The target is a sulfurtransferase from Pseudomonadota.

Target sequence: MKKLVLATLISFASVGAMASELAISAVDAYAKTQQTERPVLLVDVRDPVEIMFVGATDAADINIPFLLVDRNQWNAERGIFKMSRNEQFVEQVKAALKQRGLPETTEVITMCRSGSERGEPSAKLLQEAGLSNARFVEHGFQGDAIKQGEQKGFRLKNGWQNSGLPWSKMSPEKIFKPSK

Starting minibinder: DEEAEKVLEKLKKMSPQELAYYLEENAFIVLAYMKKSPDFKEFIRKNKKKQGYSDETISEVLD

This is the structural model for those sequences.
Amino acid sequence: MKKLVLATLISFASVGAMASELAISAVDAYAKTQQTERPVLLVDVRDPVEIMFVGATDAADINIPFLLVDRNQWNAERGIFKMSRNEQFVEQVKAALKQRGLPETTEVITMCRSGSERGEPSAKLLQEAGLSNARFVEHGFQGDAIKQGEQKGFRLKNGWQNSGLPWSKMSPEKIFKPSK
Amino acid sequence: DEEAEKVLEKLKKMSPQELAYYLEENAFIVLAYMKKSPDFKEFIRKNKKKQGYSDETISEVLD
């Protein structure tokens, strides 16, 4: 839609790395979830319907949606329901840390579908709310769609699913009810 | 709803792999069809039960 947003974020010529300071690769995020001395909290910030239909990784500790779907407001033009910010998002993340006995200095890593629309904004919000080590998974769980050719529309570029990391379409029941 | 029923008949004819791909790429429109058609809803719920979800979780997520 507004391609200027991308250009605005990286319009200075140059060089290199235009990646957000809060970004972390899927491979590095997975490695951090396997640590025992410095635990992190990996939060899947997708809608529960996405998790149920697409799948998830057992490395994710909990699902806390960053956007909530309004199932009474179908947008026929876009083919999707209206979404709004989860006003409880920060409180729910802080509660998840407290329930696990983890301090607010814990590295909290958010993961959405592709990284940009929910991942980065959720990490920024957490950082602003005092979770100073918040990060997001660059390219998210599914990565980016192929834009042309026979594979157009398939999400085969980057992200958790395309990085050789563990995930499954089988029931990730635990991510919905992690304290049970 | 007549559109939802037409889509449901197409889904019933898909291979397991084709159906899995369709559901992955169309989760929210599938949710919309479920609200419009009890038969569509039951088809999807049965699919998710086969994946190992409990009825409680299916209802919490999809209802």

All structures and binding changes described here are a computational model's predictions, not measurements.

## Trial 1: E24L

E24L, in the binder's helix 2, is predicted to weaken binding greatly. The glutamate lies against target V54 and forms a salt bridge with target K169, whereas the leucine variant cannot be placed reliably. A hydrophobic side chain may suit this partly polar spot poorly. The starting design remains the running best.

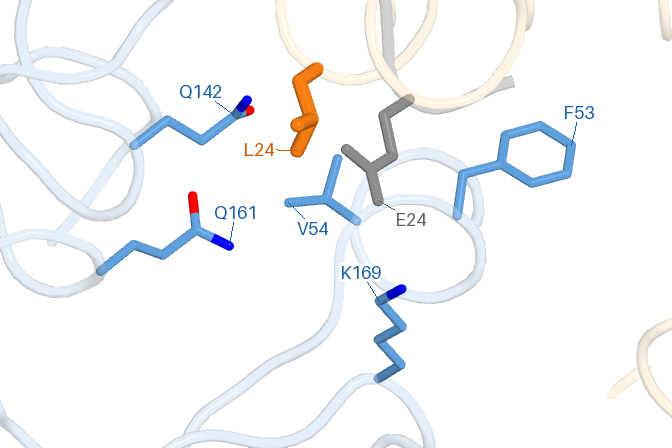
E24L near target V54 and K169, with the old side chain gray, the new one orange and target residues blue. Here and below, any dashes link polar atoms that lie close in one sampled model; the description keeps to bonds found in a majority of the models.

## Trial 2: E24Q and K48Q

Together, E24Q and K48Q are predicted to strengthen binding. Q24 keeps the contact with target V54 without the salt bridge, suggesting that the charge is dispensable. In helix 4, Q48 retains the lysine's hydrogen bond to the target's M52 backbone and its contact with F53. Neither substitution can be credited alone, and both enter the running best.

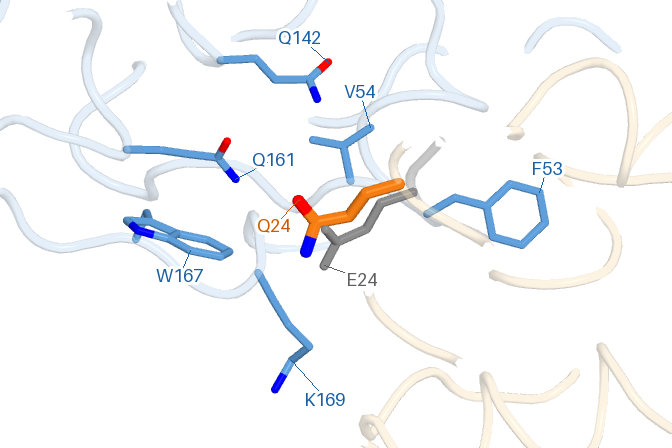
E24Q beside target F53, V54 and K169.

## Trial 3: F28R and L31W

The helix 3 pair F28R and L31W is predicted to be strongly deleterious. F28 nestles among target D47, V49, E50, V69, F81 and M83. Arginine gives up most of that packing and brings its positive charge near target R78. W31 adds target V49 and V69 to the leucine's contacts, apparently without compensating.

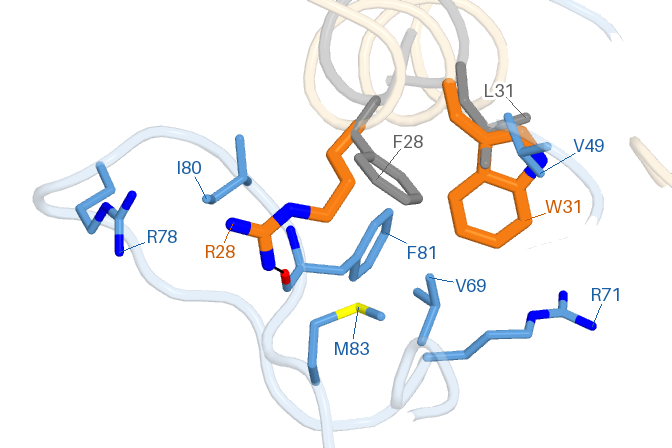
F28R and L31W among target V49, V69, R78 and F81.

## Trial 4: Q48N and I58V

With Q48N and I58V, the design is much less likely to bind, by the model. The shorter N48 touches target M52 but loses the hydrogen bond to its backbone and the contact with target F53. Position 58, in helix 5, only grazes M52 either way. Lost reach at 48 is a plausible cause, though it is not isolated.

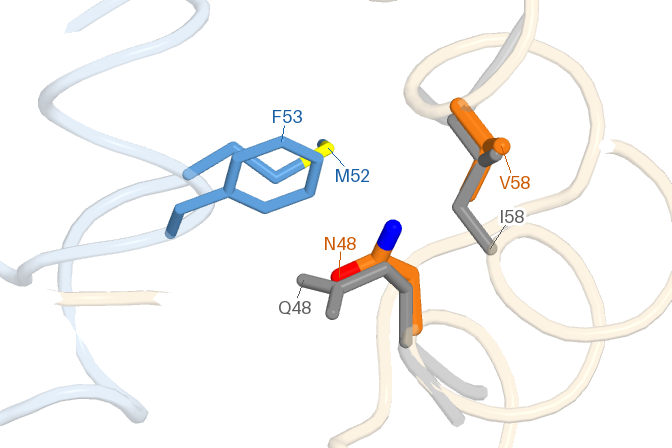
Q48N and I58V with target M52 and F53.

## Trial 5: E25L and E60D

Combining E25L and E60D is predicted to impair binding severely. E25, in helix 2, forms a salt bridge with target R113, and E60, in helix 5, rests against target K177. The model finds no dependable arrangement for the variant. Removing the salt bridge may be costly, but so may shortening residue 60.

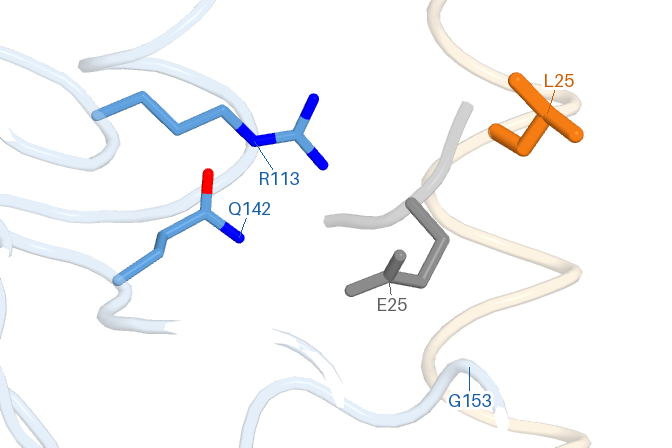
E25L near target R113, with the variant overlaid on the earlier design's pose.

## Trial 6: F28V

F28V is predicted to weaken binding sharply. Of the broad target patch that phenylalanine covers, valine reaches only V69. Hydrophobic character alone therefore seems insufficient here: the site probably needs the ring's size and flat surface.

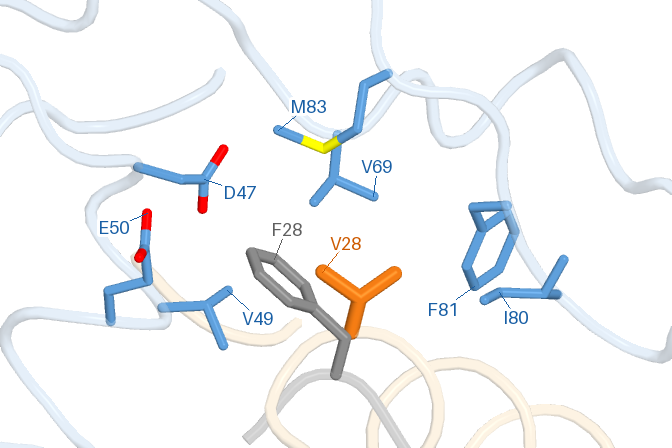
F28V amid target V49, V69, F81 and M83.

## Trial 7: L31A and V61T

A large loss of binding is predicted for L31A with V61T. Alanine gives up the leucine's packing against target R71 and F81. In helix 5, T61 still meets target P48 and M52, but the valine's backbone hydrogen bond to target R71 is gone. Either the smaller residue at 31 or the more polar one at 61 could be responsible.

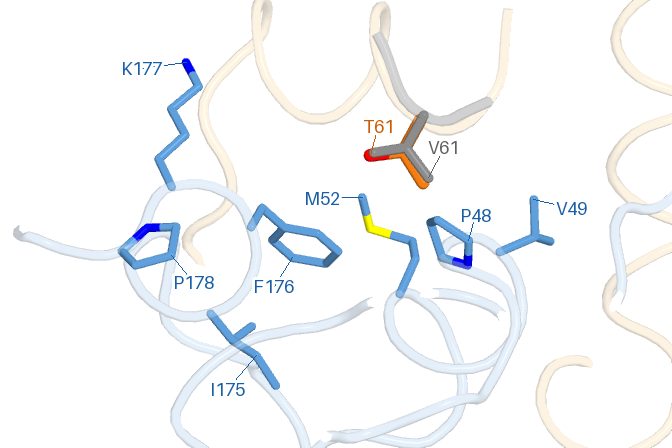
V61T beside target P48, V49 and M52.

## Trial 8: I58Y

I58Y is predicted to be highly deleterious. Both side chains merely brush target M52, yet the binder shifts, and its F28, I29 and L31 lose contact with target F81, W74 and R71, respectively. The bulky tyrosine may disturb how the binder's helices sit, affecting the interface indirectly.

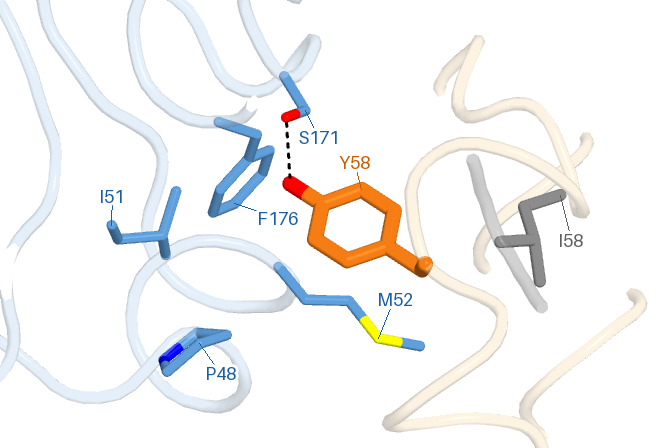
I58Y with target P48, I51 and M52.

## Trial 9: Y21H

Y21H, in helix 2, is predicted to be neutral. Histidine leans on target F154 as tyrosine does, so either ring appears adequate. The running best keeps Y21.

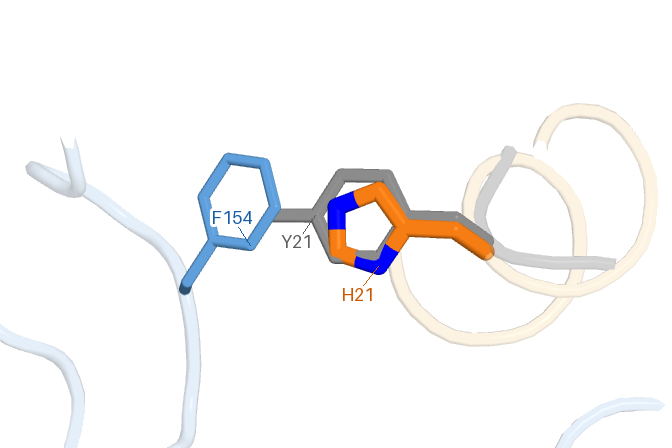
Y21H next to target F154.

## Trial 10: V61F

By the model, V61F makes the design far less likely to bind. Phenylalanine preserves the contacts with target P48 and M52 and the backbone hydrogen bond to R71, and even reaches target F176. These contacts do not explain the loss, although the ring may be too bulky for the site.

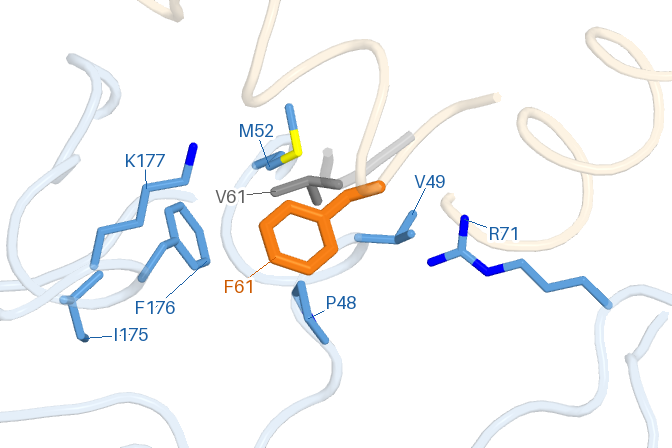
V61F among target P48, M52, R71 and F176.

## Trial 11: F28H and I58R

F28H together with I58R is predicted to impair binding greatly. No trustworthy complex emerges, so the new contacts are unknown. Histidine is smaller and more polar than the well-packed F28, and arginine puts a charge where isoleucine scarcely meets the target. Given the earlier single substitutions at these positions, either could contribute.

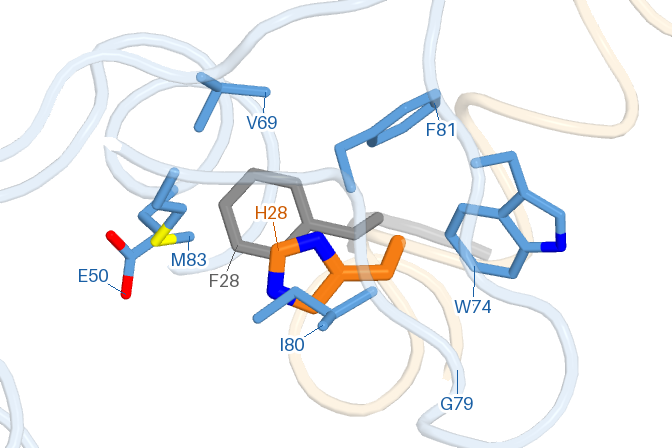
F28H near target V69, F81 and M83, with the variant superimposed on the earlier design's pose.

## Trial 12: A20N

Predicted binding is essentially unchanged by A20N, in helix 2. Alanine just skims target F53 and asparagine just skims target K169, which suggests a peripheral position. Binder F28 loses its contact with target V49 at no evident cost. The substitution is not carried forward.

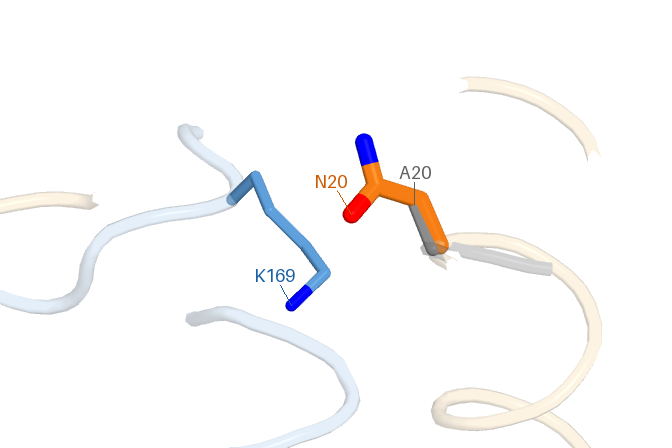
A20N near target K169.

## Trial 13: I29W

I29W, in helix 3, is predicted to have little effect on binding. Tryptophan keeps the isoleucine's contact with target W74 and extends to A76 and G79 in the same loop. Touching more of this loop apparently adds little, and the running best retains I29.

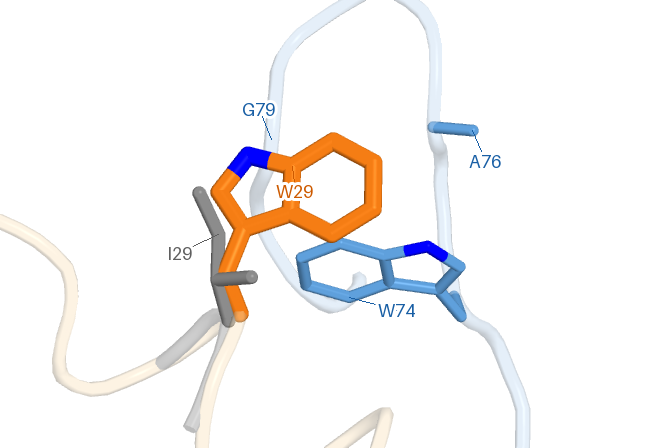
I29W with target W74, A76 and G79.

## Trial 14: V61S

V61S is predicted to weaken binding substantially. Serine maintains the valine's contacts, including the backbone hydrogen bond to target R71, but the binder moves, separating its F28 from target F81 and its I29 from target W74. A compact nonpolar side chain at 61 may help seat the whole binder.

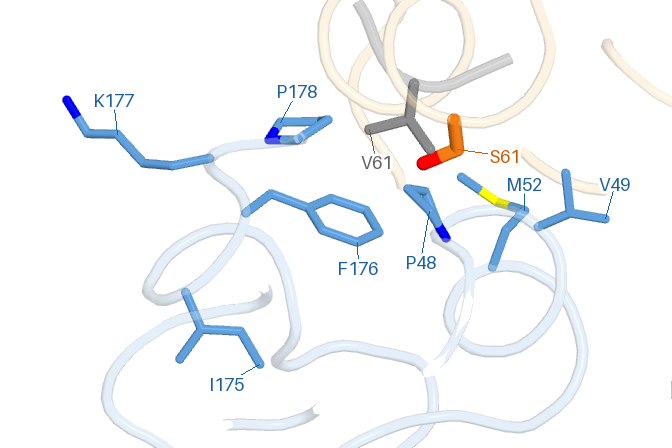
V61S beside target P48, M52 and F176.

## Trial 15: A27P

A27P, early in helix 3, is predicted to improve binding. Proline sits against target F53 as alanine does, while binder L31 gains contact with target V49 and binder T57 with target P172. Proline is often tolerated in a helix's first turn, where its rigidity may settle the backbone favorably. It joins the running best.

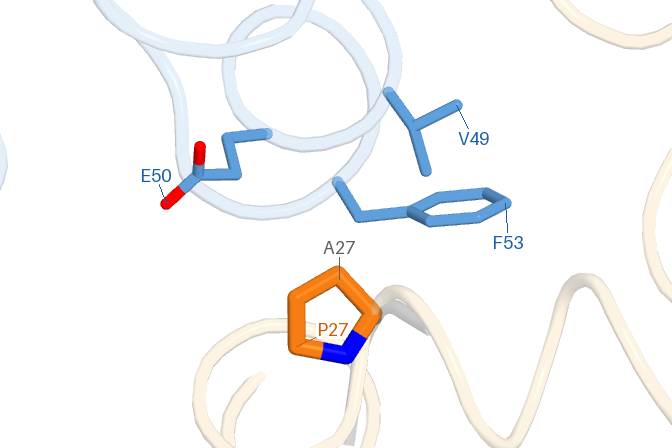
A27P with target V49, E50 and F53.

## The final design and what the target favors

The best design overall carries E24Q, A27P and K48Q. It is predicted to bind better than the starting design, with a confidently modelled interface.

Final sequence: DEEAEKVLEKLKKMSPQELAYYLQENPFIVLAYMKKSPDFKEFIRKNQKKQGYSDETISEVLD

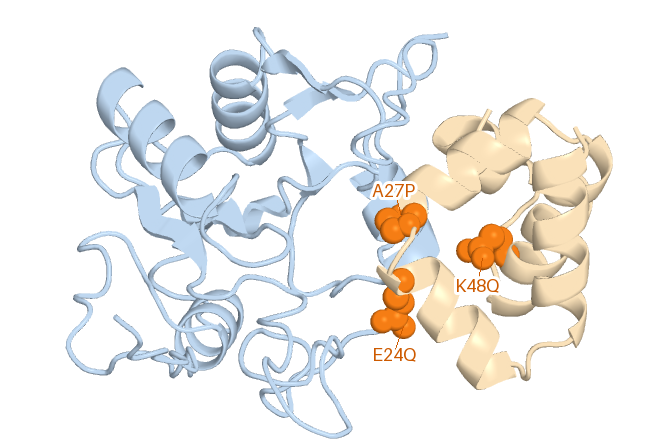
The final complex, with the target pale blue, the binder pale orange and side chains that differ from the start as orange spheres.

The predictions favor an interface built around a phenylalanine at binder position 28, packed among target V49, V69 and F81. Beside it, the binder's nonpolar I29, L31 and A32 cover target W74 and F81, while its L23, P27, V30, I44 and L62 gather around target F53. Proline is preferred to alanine at 27. Valine suits 61, against target P48 and M52, better than the larger or more polar residues tried.

Among the binder's polar positions, the model favors glutamines at 24 and 48, tested as a pair, with Q48 long enough to hydrogen-bond to the target's M52 backbone. The E25 salt bridge to target R113 appears worth keeping, though it is never removed alone.

The predictions argue against leucine at 24, smaller or charged residues at 28, and a bulky side chain at 58, even though that position hardly meets the target. Shortening 31 or 48 also looks risky, on the evidence of paired substitutions. Positions 20, 21 and 29 tolerate the substitutions tried, with no predicted gain.